# Antibody design against a Paenarthrobacter GntR repressor

The surface under review is built mostly from helices, with charged side chains among small nonpolar ones. It belongs to the probable D-xylose utilization operon transcriptional repressor (gntR) of Paenarthrobacter nicotinovorans.

Target sequence: MDATSKRLTRTTVASQVRDFIVMEIAQGRLPLGAPVREMEIAAQLGTSQTPVREAFRELAALGLLESRIHVGTRVRQLAEKDLVEAVPIRSALEGIAGRLAANNYHKHAEEVRGSFEAMKEVAEGGDRRVFAAASTTFHRSVVRAAENASLLRAWNALGIEVMTILAMASSDIPLDDAAESHRPIVDALEAGDPELAEHALTHHVAAYLPATAHSNGGVDAAVQAS

Starting antibody Fv: VH: EVQLVESGGGLVQPGGSLKLSCAASGFTFSGYAMNWVRQAPGKGLEWVARIRSKANSYATYYADSVKDRFTISRDDSKNTAYLQMNNLKTEDTAVYYCARNPYKYLSHFDYWGQGTLVTVSS VL: QTVVTQEPSLTVSPGGTVTLTCGSSTGAVTEGYYPNWVQQKPGQAPRGLIGNTYNKHSGTPARFSGSLLGGKAALTLSGVQPEDEAEYYCLLYYGGAWVFGGGTKLTVL

Structure prediction before any mutation:
Amino acid sequence: MDATSKRLTRTTVASQVRDFIVMEIAQGRLPLGAPVREMEIAAQLGTSQTPVREAFRELAALGLLESRIHVGTRVRQLAEKDLVEAVPIRSALEGIAGRLAANNYHKHAEEVRGSFEAMKEVAEGGDRRVFAAASTTFHRSVVRAAENASLLRAWNALGIEVMTILAMASSDIPLDDAAESHRPIVDALEAGDPELAEHALTHHVAAYLPATAHSNGGVDAAVQAS
Amino acid sequence: EVQLVESGGGLVQPGGSLKLSCAASGFTFSGYAMNWVRQAPGKGLEWVARIRSKANSYATYYADSVKDRFTISRDDSKNTAYLQMNNLKTEDTAVYYCARNPYKYLSHFDYWGQGTLVTVSS
Amino acid sequence: QTVVTQEPSLTVSPGGTVTLTCGSSTGAVTEGYYPNWVQQKPGQAPRGLIGNTYNKHSGTPARFSGSLLGGKAALTLSGVQPEDEAEYYCLLYYGGAWVFGGGTKLTVL
Repeated sequence: MDATSKRLTRTTVASQVRDFIVMEIAQGRLPLGAPVREMEIAAQLGTSQTPVREAFRELAALGLLESRIHVGTRVRQLAEKDLVEAVPIRSALEGIAGRLAANNYHKHAEEVRGSFEAMKEVAEGGDRRVFAAASTTFHRSVVRAAENASLLRAWNALGIEVMTILAMASSDIPLDDAAESHRPIVDALEAGDPELAEHALTHHVAAYLPATAHSNGGVDAAVQAS
Repeated sequence: EVQLVESGGGLVQPGGSLKLSCAASGFTFSGYAMNWVRQAPGKGLEWVARIRSKANSYATYYADSVKDRFTISRDDSKNTAYLQMNNLKTEDTAVYYCARNPYKYLSHFDYWGQGTLVTVSS
Repeated sequence: QTVVTQEPSLTVSPGGTVTLTCGSSTGAVTEGYYPNWVQQKPGQAPRGLIGNTYNKHSGTPARFSGSLLGGKAALTLSGVQPEDEAEYYCLLYYGGAWVFGGGTKLTVL
């Protein structure tokens, strides 16, 4: 944890604007689909439009904002379809990660257990943006424990933190429950049981799907594939 | 059993104020978003306001028609949501329902109260 | 001015099939509008039937289904029963706000 190196401590105004907007989205004060205007953000933060425009471009590239010609910039509206498409892929990648990580856990136990405990601590504070980051860090620690660079690269490309922030902005999931739901993953890894770890991660990731359309068949097919 | 019971309705003059309550039981109230929805006599439903859980910083949302006049709030220790209505107008006359959203990001109104009537008339 | 549009009334025979639609003035309705369907019988409080386009409440009869159809949200009743005579409201999510449609009065003859 050398995140506070003095050689790397200056943040740009644009990065501060970005972090502010992410916090507003994560806390639901800036709702999904809501317009976001450069002049209004600049006025609110007491800055010029240049760093705000830079932050908007970065957030659009990350998938948190979207711009449309003649319509303007809005917070990206997360649809159930986006989750239905992404969750099976994430579930498959993290299932494989759990199976591989179970054999390597002793070398990664401090990182995995530490990130789980950090996530639980953050949940108590109630900050949903911080929780989304902590949850993503935990899942990444499991993927790292798989010791498969190609898997980690593929996993990193999914935009998990962005999806988690957007999902949290659309729901009222209690953070303590969300954090505790990760315990079966840690238990399976500590047991060194590859099959149990694969199942725990696959099941956990599938539970991110909305409690949806189980009688309709679409989302149910993805959830039931485990 | 999930129950939502609205109270505080009544007759009020234009420009007046009124505070509605929604008492909840049968579920862990603090984990759910709460909404107010109204229905003018002989008319359809109109969403009014939503308040999220403590885990979501009690974020609030309002219909444009009531923004700056109405304030939604909650007291989790009393399992109660509130709607403070100020500067009331005759077009605010309606039955006011409270309704619950599930705690996952299913955005639907699963349980509703029986409503409380607000009449704004001189 | 955002408007959610529903058929004002529809009629169906018992055992028949009917589809109610829900359109948006802002363009095609997608899952990102979180389409919801609510039933209200005369003199009663509303009750939720379907959320997030497809998702039935635990008490919603199997004959109800939600879908997207031709750029609109749709509620289909297959094998309509006399007790389905009610007013049906659609509501859509617009960046922090919910907007109800005007309601469809379903008559079962």

HC and LC mark heavy- and light-chain residues, numbered sequentially along each chain; unprefixed residues are the target's. All structures, and all verdicts on whether binding rises, falls or holds, are computed rather than measured. Each variant derives from the best design so far, called the parent. The first parent has no reliably modelled position on the target.

## CDR-L2 and the surrounding loops

Variant 1 combines HC L106→I in CDR-H3 with LC N52→D in CDR-L2, and the prediction is as poor as the parent's. Shifting a side-chain branch and adding an acid leave the binding mode undefined.

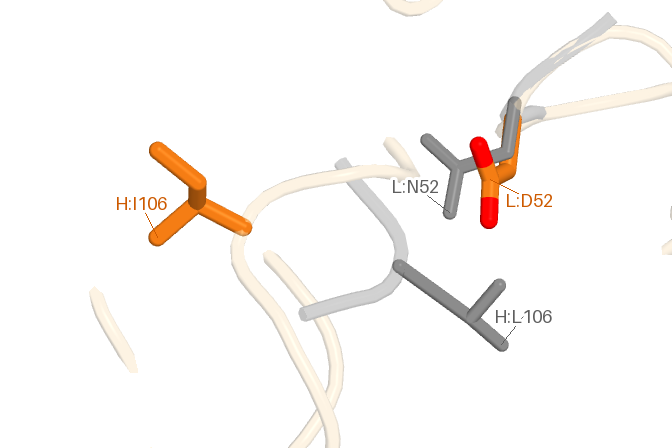
HC L106→I and LC N52→D, with old side chains gray and new ones orange; target residues, blue elsewhere, are too distant to draw. In every panel, a dashed line is a polar contact in that particular model; the text counts only contacts that most of the models share.

Variant 2 pairs LC N52→D with LC Y93→W in CDR-L3 and also ties with the parent. Even with the larger ring, there is no dependable interface to interpret.

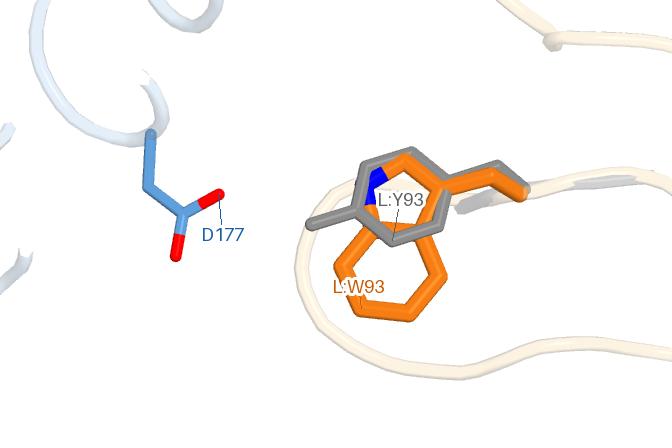
LC Y93→W, with target D177.

Variant 3, LC N52→D with LC Y54→W, both in CDR-L2, leaves the prediction equally poor. Placement remains uncertain, and the starting design stays the parent.

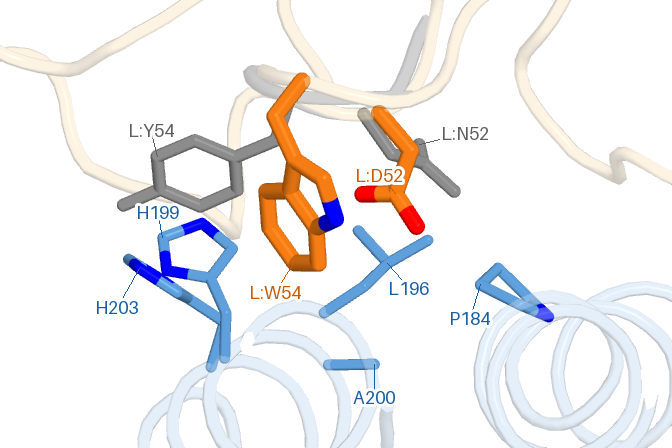
LC Y54→W and LC N52→D, with target P184, L196, H199, A200 and H203.

## CDR-L1 and CDR-H3

Variant 4 makes LC E31→D and LC G32→S in CDR-L1, plus LC N52→S, and is predicted to boost binding greatly. A defined interface appears. LC D31 forms salt bridges with R140 and R144, and both touches and hydrogen-bonds T137. LC S32 hydrogen-bonds E111 and R144, while LC S52 has no lasting contact.

The shorter acid may fit the arginines better, and serine offers a hydroxyl that glycine lacks, but their contributions cannot be separated. All three replacements carry forward.

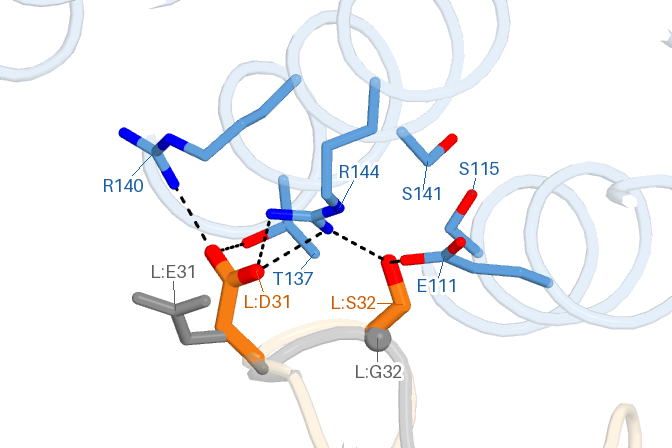
LC G32→S and LC E31→D, with target E111, T137, R140 and R144.

Variant 5, with HC S53→H in CDR-H2, HC Y103→T in CDR-H3 and LC D31→H, comes out far behind in the prediction. In the parent, HC S53 hydrogen-bonds E124, HC Y103 lies against E124 and G125, and LC D31 pairs with the arginines. The variant has no reliable placement, plausibly because it disturbs all these anchors together.

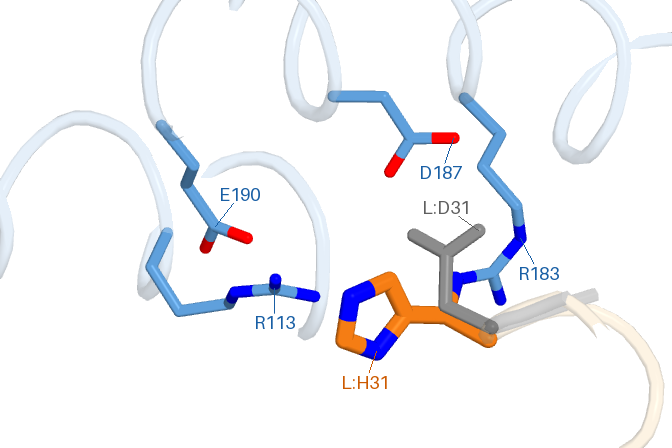
LC D31→H, with target R113, R183, D187 and E190.

Variant 6 joins HC N101→V in CDR-H3 to LC S52→D and is strongly disfavored by the calculation. The binding mode becomes uncertain. The old contacts do not explain this, since HC N101 only grazes E121 and LC S52 has no steady partner.

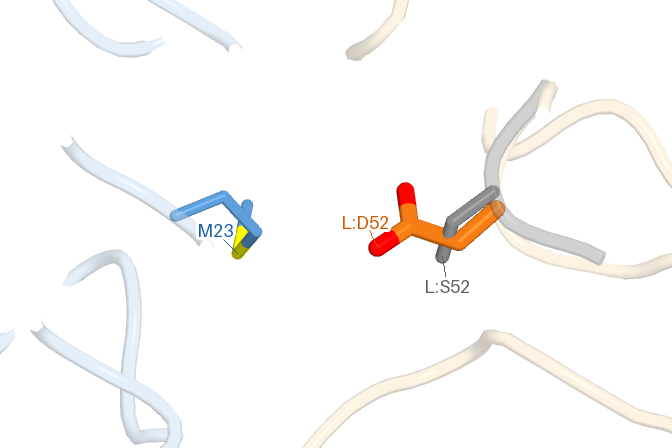
LC S52→D, with target M23.

Variant 7 changes CDR-H3 through HC N101→I, HC Y105→D and HC L106→F, and comes out ahead in the prediction. HC F106 covers A118, E121 and V122, as leucine does in the parent. HC I101 loses a faint touch on E121, and HC D105 gives up tyrosine's contacts with Q27 and V130. Elsewhere, LC T26 gains a hydrogen bond to E110, and LC Y93 settles against E121.

The phenyl ring may cover the small nonpolar residues better, though the gain belongs to the whole set. This variant becomes the parent.

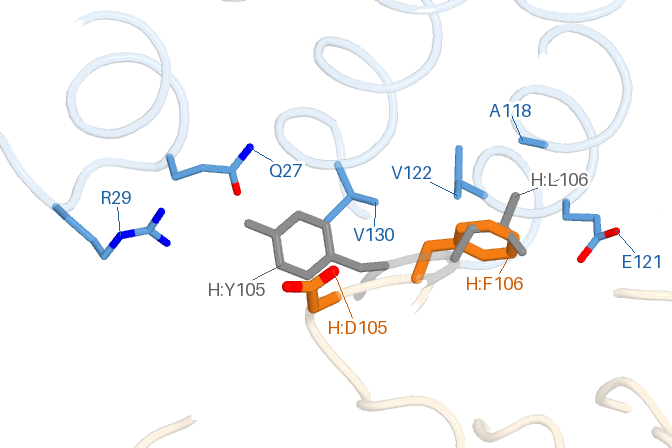
HC L106→F and HC Y105→D, with target Q27, R29, A118, E121, V122 and V130.

Variant 8, HC N56→K in CDR-H2 with LC Y34→N in CDR-L1, is predicted to diminish binding sharply. In the parent, HC N56 rests on E124, and LC Y34 on A118 and T137; the variant cannot be placed with confidence. Losing the ring may leave a gap, or lysine may fit poorly despite the nearby acid.

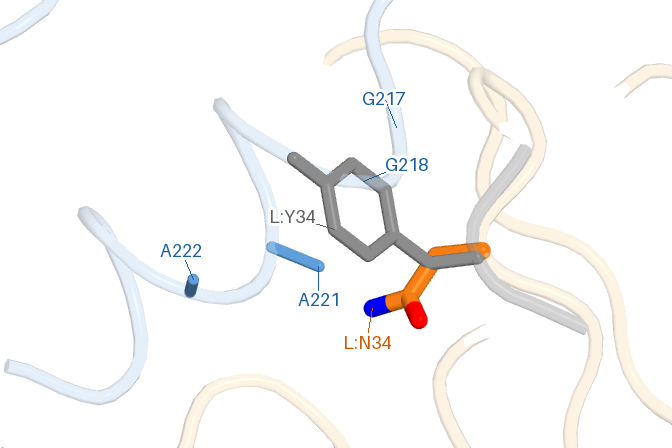
LC Y34→N, with target G217, G218, A221 and A222.

## The flanks of CDR-H3 and the interface rim

Variant 9 carries HC I101→V and HC S107→L in CDR-H3, with LC S52→H, and is about level in the prediction. None of the old side chains holds the target. HC L107 now meets A118 and V122, while LC H52 touches A133 and hydrogen-bonds T137. However, HC F106 shifts from A118 and E121 toward Q27, and HC R52 loses its salt bridge to E124. Gains and losses may cancel, and the parent stays.

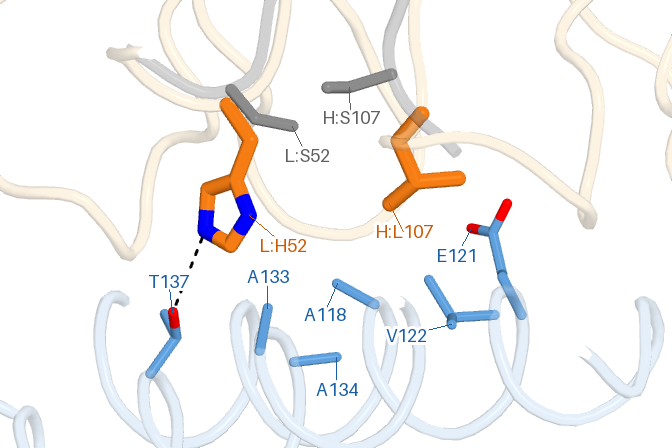
HC S107→L and LC S52→H, with target A118, V122, A133 and T137.

Variant 10 combines HC G31→K in CDR-H1, HC S57→D in CDR-H2 and HC S107→L, with little change in predicted binding. These previously unengaged positions at most brush the target. HC R52 switches its salt bridge from E124 to E121, and LC T26 loses its hydrogen bond to E110, suggesting rearrangement without net benefit. Nothing is kept.

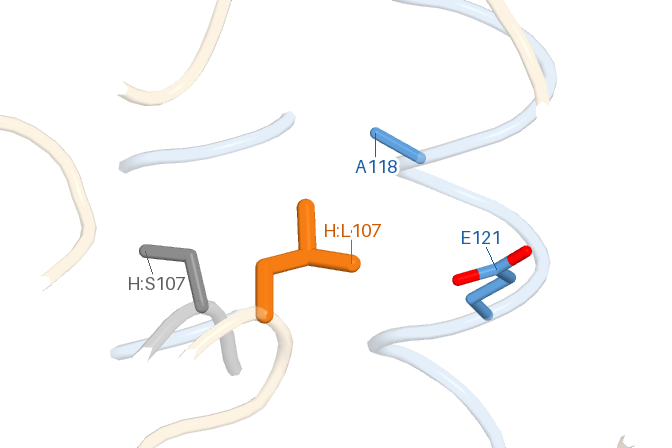
HC S107→L, with target A118 and E121.

Variant 11, with HC A33→Y in CDR-H1, HC I101→V and LC N55→D in CDR-L2, is disfavored by the calculation. The tyrosine only just reaches E121, and the aspartate, like the asparagine, merely skims M23 and R29. CDR-H2 gains contacts, but HC F106 leaves E121, and the hydrogen bonds from LC T26 to E110 and LC S32 to E111 disappear. Those losses may explain the decline.

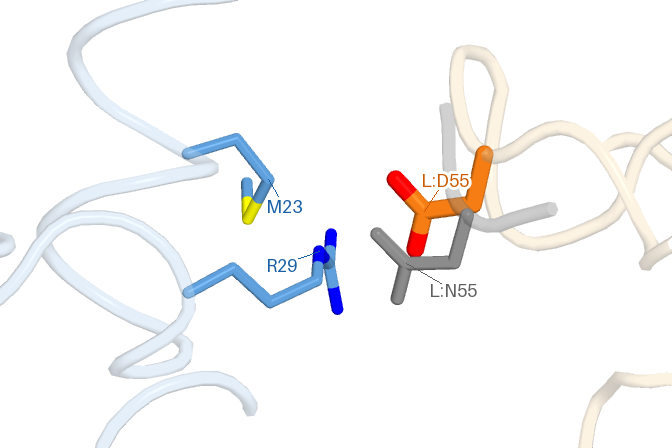
LC N55→D, with target M23 and R29.

## CDR-H2 and the other loop edges

Variant 12 pairs HC K54→T in CDR-H2 with LC K56→R in CDR-L2 and is slightly favored by the calculation. Neither position steadily touches the target before or after. HC Y61 gains a hydrogen bond to E117, so any benefit is probably indirect. Both replacements enter the parent.

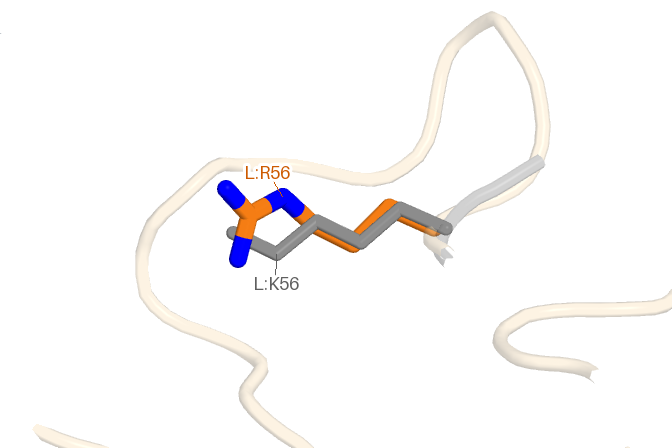
LC K56→R, with no target residue near enough to draw.

Variant 13, LC G96→T in CDR-L3, comes out behind in the prediction. Glycine lightly touches E117 and E121, whereas threonine holds neither. HC Y103 gains contacts with E121 and V122, but HC F106 loses A118 and E121, and HC Y61 loses E117. The loop may need glycine's small size or backbone freedom.

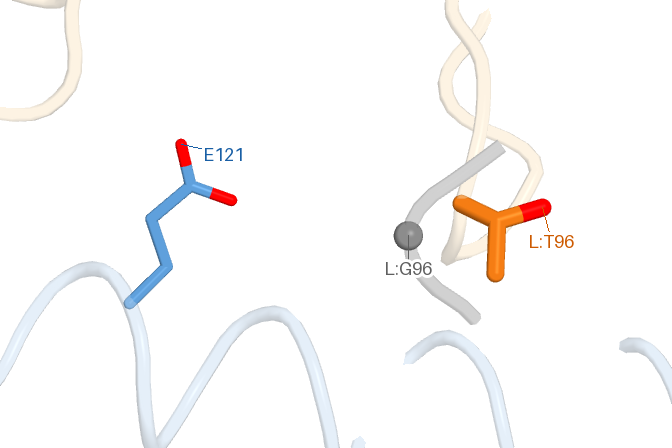
LC G96→T, with target E121.

Variant 14 adds HC S107→L to the reversals HC T54→K and LC R56→K, and is roughly neutral in the calculation. Previously out of contact, HC position 107 now grazes E121 and LC position 56 grazes Q44. HC D105 gains a salt bridge with R29 as HC R52 loses its own with E124. The tie suggests that the reversed replacements matter only modestly. The parent stands.

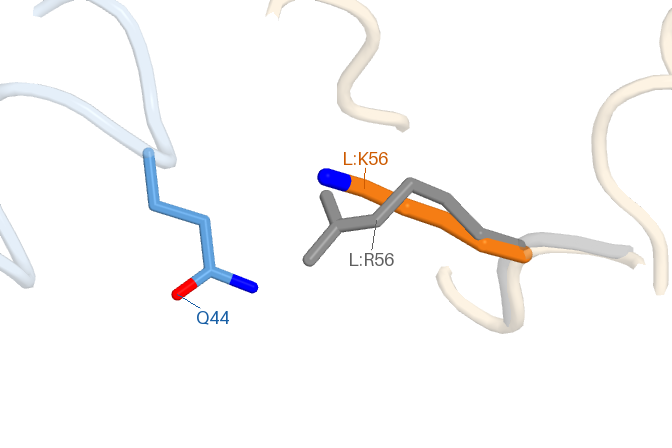
LC R56→K, with target Q44.

Variant 15 tests HC S107→L alone, and predicted binding is about unchanged. Unlike serine, leucine brushes A118 and E121, but HC R52 and HC Y61 lose polar contacts with E117, and HC K104 approaches the like-charged R129. The added bulk seems to bring no net benefit, and serine stays.

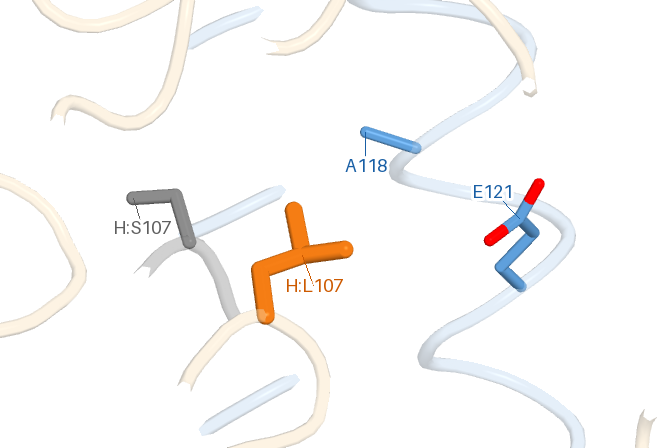
HC S107→L, with target A118 and E121.

Variant 16, HC A55→K in CDR-H2, is predicted to boost binding slightly. Alanine's glancing contact with E124 gives way to lysine's with D176, and HC R52 now lies against E124. A positive charge may suit this acidic neighborhood, although the lysine forms no salt bridge. The replacement is kept.

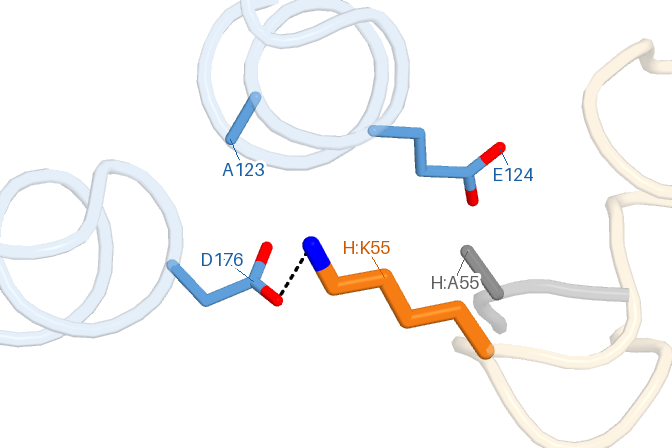
HC A55→K, with target A123, E124 and D176.

## The whole interface

Variant 16 is the best design overall, far ahead of the start in the prediction and with a confidently modelled interface. It carries HC K54→T, HC A55→K, HC N101→I, HC Y105→D, HC L106→F, LC E31→D, LC G32→S, LC N52→S and LC K56→R.

Final sequence: VH: EVQLVESGGGLVQPGGSLKLSCAASGFTFSGYAMNWVRQAPGKGLEWVARIRSTKNSYATYYADSVKDRFTISRDDSKNTAYLQMNNLKTEDTAVYYCARIPYKDFSHFDYWGQGTLVTVSS VL: QTVVTQEPSLTVSPGGTVTLTCGSSTGAVTDSYYPNWVQQKPGQAPRGLIGSTYNRHSGTPARFSGSLLGGKAALTLSGVQPEDEAEYYCLLYYGGAWVFGGGTKLTVL

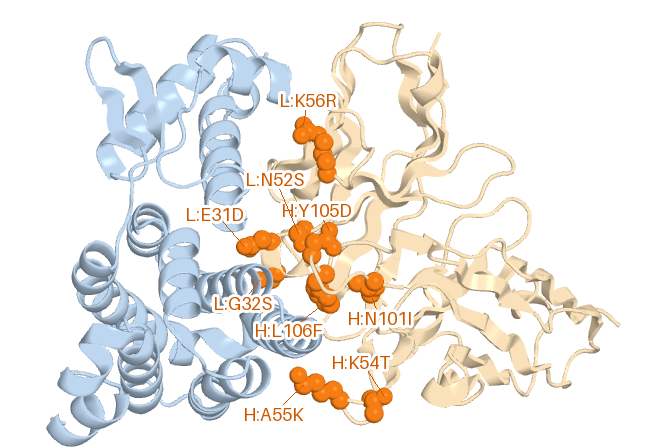
The final complex, with the target pale blue, the binder pale orange and side chains that differ from the start as orange spheres.

The predictions favor short polar side chains in CDR-L1: an acid at LC 31 for R140 and R144, and hydroxyls at LC 26, 30 and 32 for E110, E111 and R144. Around A118, E121 and V122, they favor aromatic cover from HC F106, LC Y34 and LC Y93. The acids E121 and E124 are met by positive HC R50 and HC R52, with E124 also held by polar HC S53 and HC N56 and the ring of HC Y103.

The calculations argue for keeping glycine at LC 96. They also caution against replacing LC D31, LC Y34, HC S53, HC N56 or HC Y103, though that evidence comes from combined replacements. Extra bulk at HC 107 offers no predicted advantage, and new rim contacts are not favored when they cost established ones.